Mutating a minibinder against a PIN domain protein

The starting design is a 91-residue helical minibinder set against a PIN domain-containing protein from the Microgenomates group.

Target sequence: MIGVFIDSSVLVAASGSKTGASALVLGYSRSGQITGVVSPDVVREAQKNVLKKMGPEKTARLDQYLRLAKLDLIPTPSQSEIDKCKQIIVDKDAPILAACLASQTNVLVTLDFKHMLKPKIAKFLKPTLVLTPHQLVLLIENRVPISPKDFK

Starting design: MDLEEILKELRSAFKEKGYEEAFRLFVRIVKKFVEESPGSPKPLVKKIFQLIELYNKAMSEYVEKESDDDDDDDFDLELKLSSYFPPDFLA

Backbone model:
Amino acid sequence: MIGVFIDSSVLVAASGSKTGASALVLGYSRSGQITGVVSPDVVREAQKNVLKKMGPEKTARLDQYLRLAKLDLIPTPSQSEIDKCKQIIVDKDAPILAACLASQTNVLVTLDFKHMLKPKIAKFLKPTLVLTPHQLVLLIENRVPISPKDFK
Amino acid sequence: MDLEEILKELRSAFKEKGYEEAFRLFVRIVKKFVEESPGSPKPLVKKIFQLIELYNKAMSEYVEKESDDDDDDDFDLELKLSSYFPPDFLA
Repeated sequence: MIGVFIDSSVLVAASGSKTGASALVLGYSRSGQITGVVSPDVVREAQKNVLKKMGPEKTARLDQYLRLAKLDLIPTPSQSEIDKCKQIIVDKDAPILAACLASQTNVLVTLDFKHMLKPKIAKFLKPTLVLTPHQLVLLIENRVPISPKDFK
Repeated sequence: MDLEEILKELRSAFKEKGYEEAFRLFVRIVKKFVEESPGSPKPLVKKIFQLIELYNKAMSEYVEKESDDDDDDDFDLELKLSSYFPPDFLA
């Protein structure tokens, strides 16, 4: 079973569309095909963006995902861990990047093309893969091993 | 197909056809690697990880050319991509 750190952009996207790859990723977590992982900063940012930009129906959908997707909530990283990530990524994303590192997940799944989906971040996070929801779904459905233990 | 040719094709797909067609190309290459590597997971995984790096490099370049500092543009792109899910992808 692989661990997947879920960025706030994916929670937002799943709230916007029940038929897209982001919603399917949350469905994988609900069914136990992956272990979905979030931090308080991820949840807070997703809630803020959905409420501000998408309204109460989509806010209710986000709340439903948070209740039903069986997400593991990890604690907020230390300020020292966050400060180290500020050297690599913009300040607003540093707590989330630090949480991803602390989670020891196999995948960071994100739609943040501007900051998270950059080669520098992928290199920093190795062996953790940085994937879009479409990429993650593709690999799972084709049974491509993602964890080092899957290679054995 | 070698990795330099793959990167060139991915860059061309992003530039000329956009995210959806670049992702369809990515899907075709992944499936080809799976077909070529039955029963040999380590070489397949190494090829797939290299492919992901190339795809994300080409995607990052595409986004940088399209990007500005407006957060609303990032939100619109994320929402559009979240609703797109090609049906043949799961078949």

Binder helix 2 lies over target His134, Gln135 and Leu138, while helix 3 runs from target Phe151 past Leu129 and Leu131 to Phe113. Helix 4 reaches target Val12, Ala13 and Lys53, and the binder's tail rests around target Val137. All structures and binding outcomes here are computational estimates, and none has been measured. Each design is made from the parent sequence, meaning the best one so far.

1. V63T/E78L/F85I leaves the predicted hold on the target looser than that of the parent sequence. Binder Phe85 fills a patch including target Ala21, Leu24, His134 and Val137, whereas the smaller isoleucine reaches only Gly20. Binder Thr63 still meets target Phe113, and binder Leu78 removes a negative charge near target Asp112. Lost aromatic packing may outweigh that relief, though no mutation is isolated.

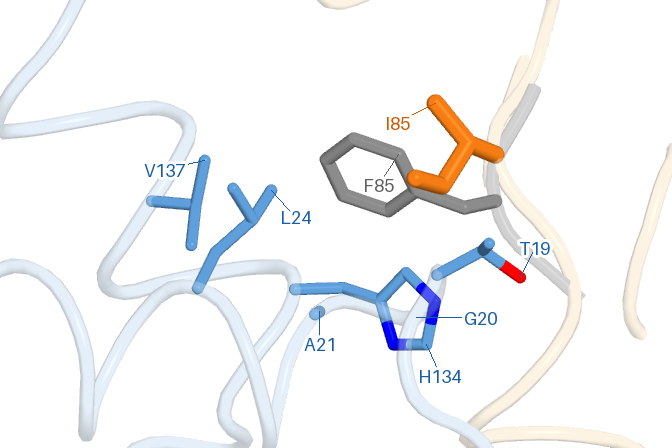
F85I, with the old side chain in gray, the new one in orange and target residues, including Gly20, Leu24 and Val137, in blue. These views use one predicted model apiece and draw its polar contacts as dashes; the text follows the consensus of the predictions, so the two can differ.

2. Predicted binding after V45F is better than that of the parent sequence. In helix 3, valine touches target Pro145 and Phe151; phenylalanine keeps both and adds Leu129 and Ile146. The larger ring probably fills this hydrophobic patch more fully, even though binder Glu53 loses its salt bridge to target Lys126. V45F is carried forward.

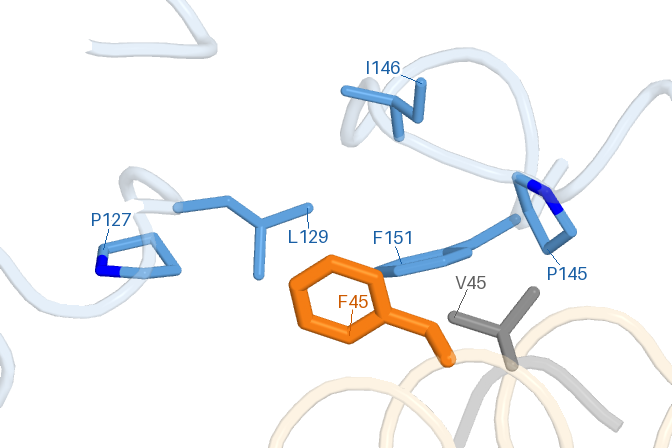
V45F among target Leu129, Pro145, Ile146 and Phe151.

3. Carrying S60A/D72L/Y84F, the binder forms a modelled interaction that matches that of the parent sequence. Binder Ala60 gives up a hydrogen bond to target Lys118, and binder Leu72 a salt bridge to target Lys53. Binder residue 84 trades its backbone hydrogen bond to target His134 for packing. These polar links may add little, perhaps because water competes for them. The mutations are not kept.

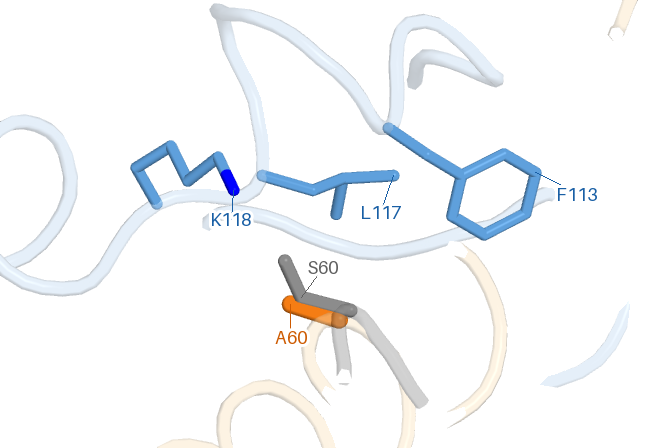
S60A near target Phe113, Leu117 and Lys118.

4. The computed interface after M59L/E64L/E78Q is more stable. In helix 4, Gln78 replaces an acid close to target Asp112 and hydrogen-bonds to the backbone of target Leu111. In helix 3, Leu59 makes less contact than methionine, and Leu64 forfeits a salt bridge to target Lys118. Exchanging repulsion for a hydrogen bond is a plausible explanation, but the gain belongs to the set, and all three are carried forward.

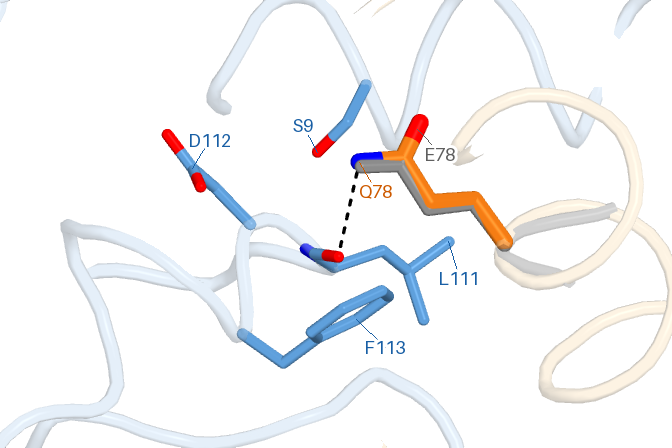
E78Q beside target Leu111, Asp112 and Phe113.

5. Under S82D, the interface is expected to become neither stronger nor weaker. Binder Ser82 already hydrogen-bonds to target Ala21 and Ser22. Aspartate keeps those links and adds packing against target Leu111 and a backbone hydrogen bond to target His134. Binder Tyr19 and Phe23 lose contacts in helix 2, which may offset the additions. The parent sequence stands.

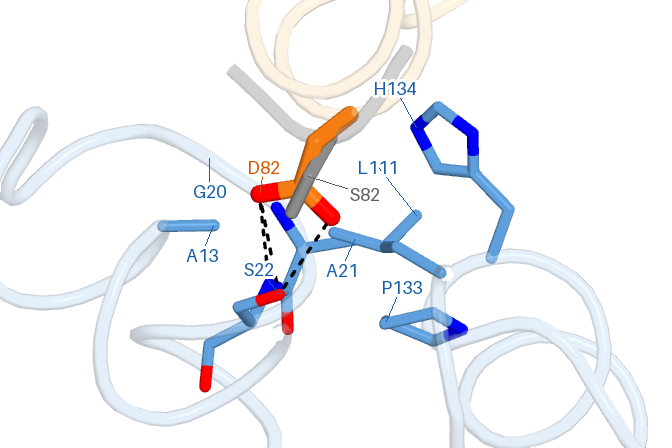
S82D beside target Ala21, Ser22, Leu111 and His134.

6. Given V27A/S82D/F89A, predicted binding rises. Binder Asp82 again bonds with target Ala21, Ser22 and His134. Binder Ala27 still touches target Leu138, while binder Ala89 gives up the old ring's contact with target His134. Binder Val30 also gains target Leu139. Since S82D alone makes no clear difference, one or both alanines seem to matter, perhaps by letting neighbouring residues settle. All three mutations join the parent sequence.

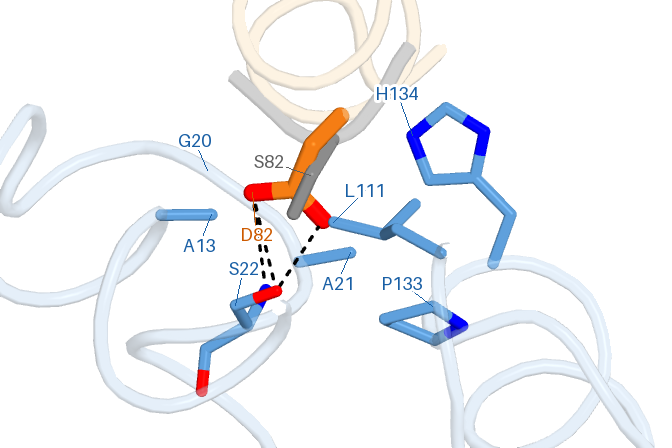
S82D with target Ala13, Ala21, Ser22 and His134.

7. E53L/N56S/D68G leaves the modelled hold on the target as it was. Shortening binder Asn56 removes hydrogen bonds to target Gln135 and the Val130 backbone. Binder Leu53 now leans on target Pro119 and Lys123, and the backbone of binder Gly68 bonds to target Lys114. Gains and losses may cancel, and the set is dropped.

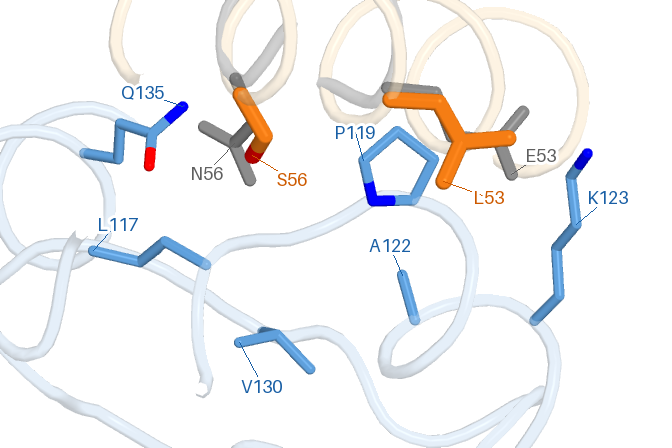
N56S and E53L with target Pro119, Lys123, Val130 and Gln135.

8. Computed binding after D70I is on par with that of the parent sequence. Asp70, in a binder loop, only grazes target Lys114, and isoleucine finds no lasting partner. The position seems too peripheral for a hydrophobic side chain to bury much surface, and aspartate stays.

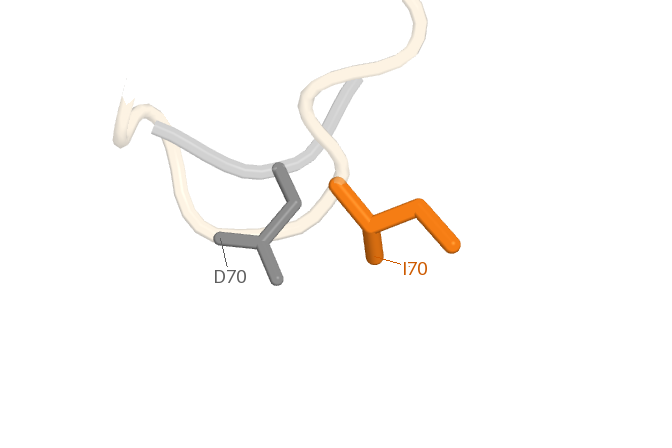
D70I, with no target residue close enough to draw.

9. With Y55F/F85Y/A89V, the predicted interaction matches that of the parent sequence. Binder Phe55 rests on target Gln135 as tyrosine does, suggesting that the hydroxyl is dispensable. In the tail, Tyr85 keeps target His134 but loses Ala21 and Val137, while binder Val89 only brushes target Leu138. Either aromatic ring seems tolerable at position 85. None of these is kept.

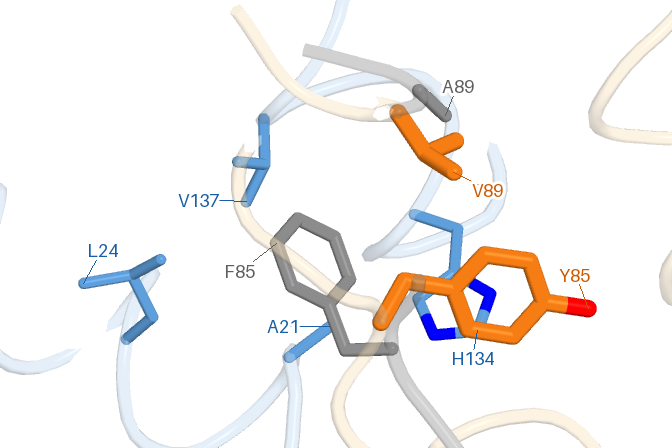
F85Y and A89V near target Ala21, Leu24, His134 and Val137.

10. The modelled interface after P41L/F49H/E53I is plausibly as stable as before. Binder Leu41 keeps target Phe151 but loses Pro145 and Asp150, and binder His49 keeps target Lys126 and Leu129 but loses Pro127. Further along helix 3, Ile53 picks up target Pro119 and Ala122, which may compensate. The parent sequence is unchanged.

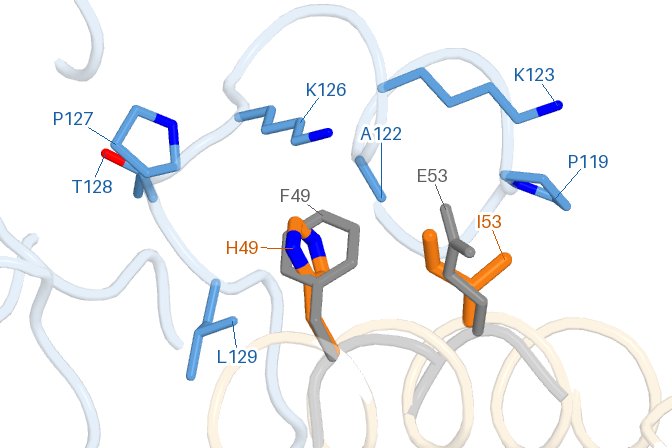
F49H and E53I with target Pro119, Ala122, Lys126 and Leu129.

11. Under I52V/Q78A/D82S, the interface is predicted to be neither stronger nor weaker. Binder Val52 still reaches target Leu129 and Leu131, and binder Ser82 retains hydrogen bonds to target Ala21 and Ser22. Binder Ala78 loses the bond to the target Leu111 backbone, hinting that removing the acid at this position matters more than making that bond. The set is not adopted.

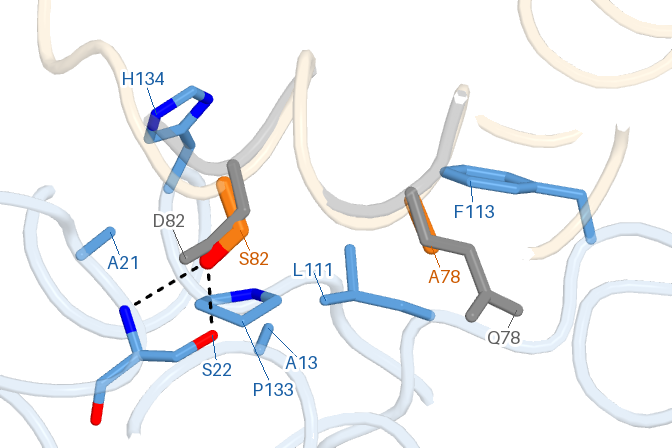
D82S and Q78A beside target Ala21, Ser22, Leu111 and Phe113.

12. Given V34Q, expected binding stays level. Valine in helix 2 has only glancing contact with target Asn142 and Val144. The longer glutamine hydrogen-bonds to the backbone of the former and lies against the latter. The new bond may merely repay the cost of taking the amide out of water. Valine stays.

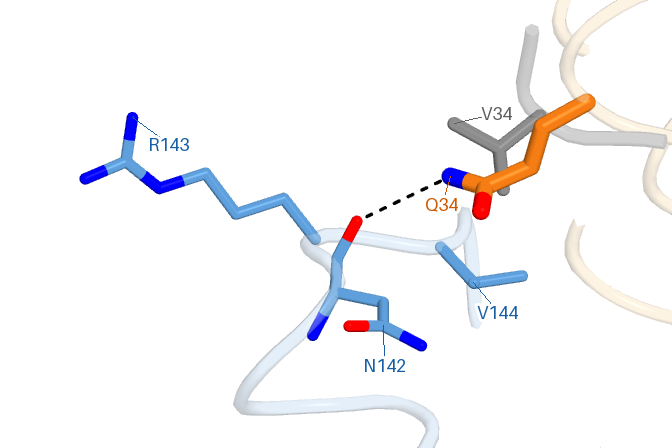
V34Q beside target Asn142, Arg143 and Val144.

13. L59E/F75Y/L79Y leaves the predicted hold looser than that of the parent sequence. Binder Phe75 nestles against target Val12, Lys53 and Met54, whereas tyrosine only skims Lys53. Binder Glu59 puts a charge against the ring of target Phe113. Either could be costly, as could binder Tyr19 losing target His134, although binder Tyr79 gains target Val12. The causes cannot be separated, and the set is discarded.

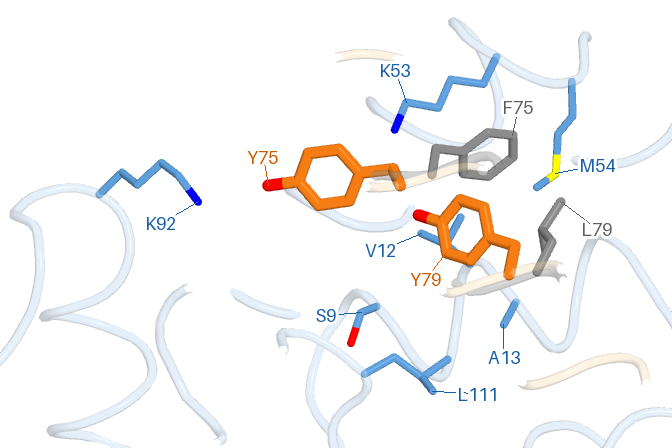
F75Y and L79Y near target Val12, Ala13, Lys53 and Met54.

14. Modelled binding after E53Y is on par with that of the parent sequence. Binder Glu53 scarcely reaches target Lys123, while tyrosine lies against both it and Pro119. As in the designs with leucine or isoleucine here, extra packing brings no clear gain, and the contacts do not explain why. Glutamate stays.

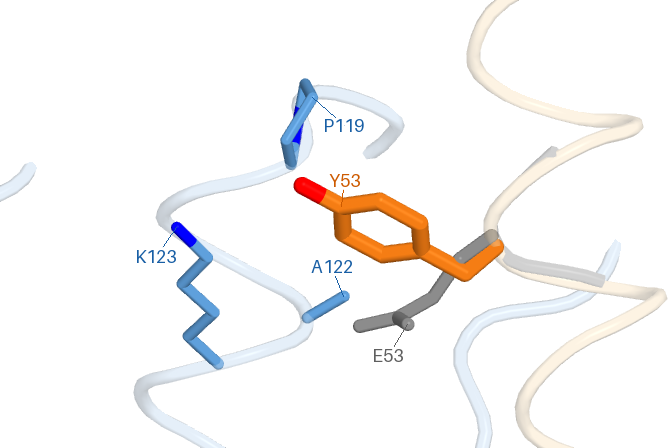
E53Y beside target Pro119, Ala122 and Lys123.

15. Carrying P38A, the binder forms a computed interaction that matches that of the parent sequence. Neither residue at this loop position makes sustained contact with the target, and the interface appears not to need the rigidity of proline here. The mutation is not kept.

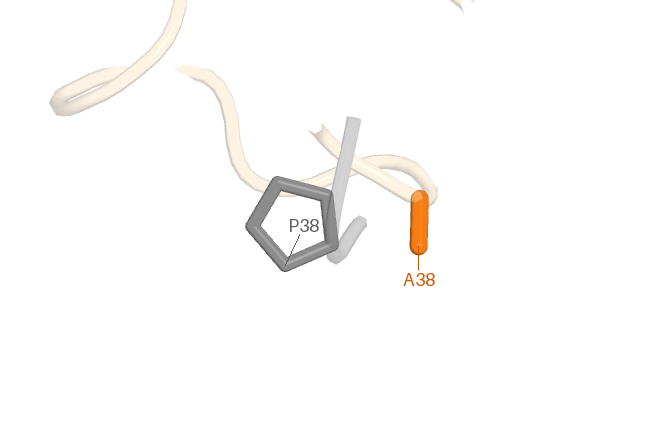
P38A, with no target residue near enough to show.

16. The predicted interface after I48Y/N56W/L81H is far less stable. Binder Trp56 keeps the hydrogen bond to the target Val130 backbone but loses Gln135, spreading over target Leu117, Lys118, Pro119 and Ala122. Binder Tyr48 loses target Leu139, and binder His81 loses target Phe113. Added bulk in helix 3 and lost hydrophobic packing in helix 4 may both contribute, though no single mutation can be blamed. The parent sequence stands.

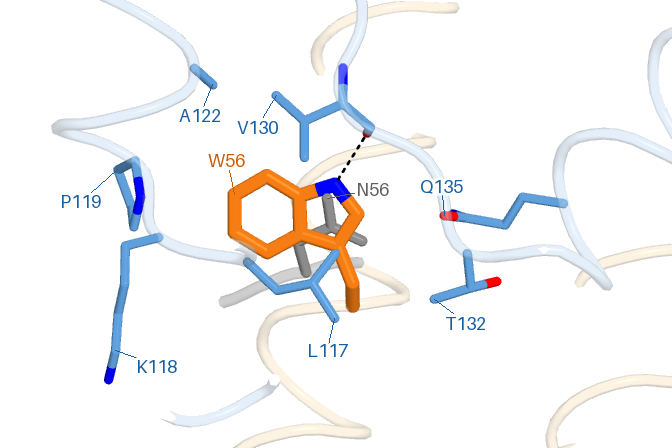
N56W among target Leu117, Lys118, Pro119, Val130 and Gln135.

17. Under A27K, the interface is expected to become neither stronger nor weaker. Lysine in helix 2 touches target Leu138, as alanine and valine do. Its hydrocarbon stem can probably supply that contact while the charge stays in water. Alanine is retained.

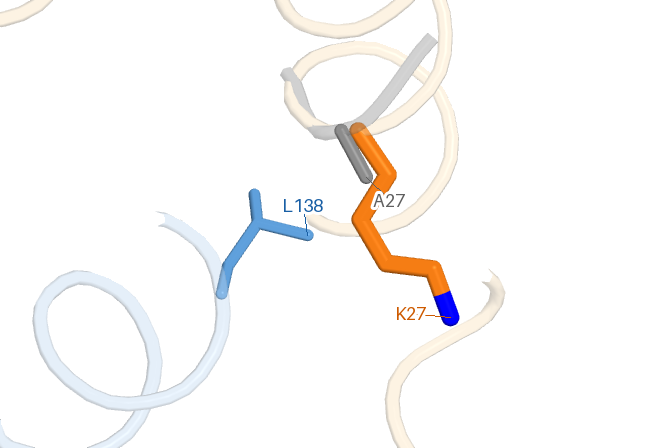
A27K beside target Leu138.

18. Given P41I/I48L/D68Q, predicted binding stays level. Binder Ile41 keeps target Phe151 and exchanges Pro145 and Asp150 for Lys152. Binder Leu48 holds target Leu139 but loses Val144, and binder Gln68 has no stable partner. The hydrophobic swaps seem to rearrange the packing without improving it, and the set is not kept.

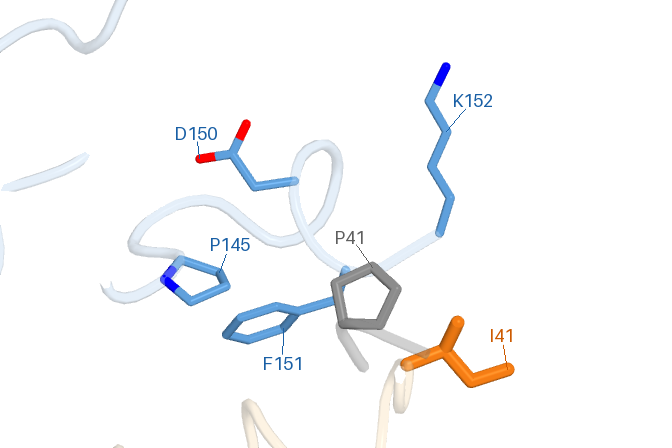
P41I near target Pro145, Asp150, Phe151 and Lys152.

The best overall is design 6, which carries V27A/V45F/M59L/E64L/E78Q/S82D/F89A relative to the start. It is predicted to bind far better than the starting design, and its interface is modelled with confidence.

Final design: MDLEEILKELRSAFKEKGYEEAFRLFARIVKKFVEESPGSPKPLFKKIFQLIELYNKALSEYVLKESDDDDDDDFDLQLKLDSYFPPDALA

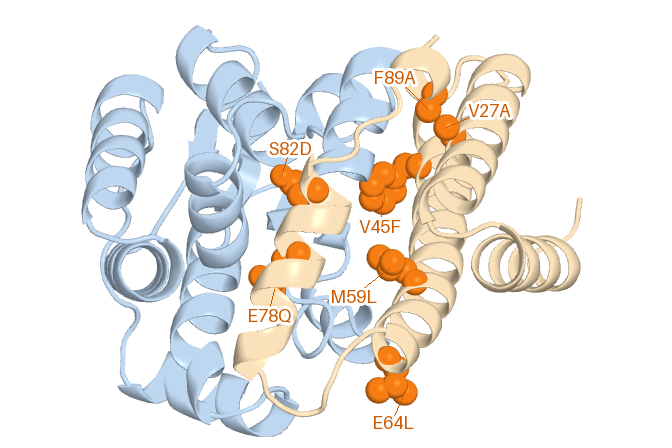
The whole final complex, with the target in pale blue, the binder in pale orange and side chains that differ from the start as orange spheres.

Against this target, the predictions favor broad hydrophobic packing with a few polar anchors. The clearest preference is phenylalanine at binder position 45, against target Leu129 and Phe151, the only gain traced to a single mutation. Aliphatic residues at binder positions 48 and 52 cover target Leu139, Leu129 and Leu131. Binder Phe23, Phe26 and Val30 surround target Leu138, and binder Leu59, Val63 and Leu81 surround target Phe113. The favored designs also keep binder Phe75 against target Val12 and Met54, and an aromatic ring at binder position 85 against target His134.

At the polar sites, the predictions favor an uncharged binder residue 78 near target Asp112, serine or aspartate at binder position 82 to bond with target Ala21 and Ser22, and a compact polar residue at binder position 56. Binder positions 27, 34, 38, 53 and 70 each tolerate the single mutation tried. The mutations to avoid, each seen only within a group that lowers predicted binding, are those that put large rings at binder positions 48 and 56, an acid at 59, tyrosine at 75 and 79, histidine at 81 or isoleucine at 85.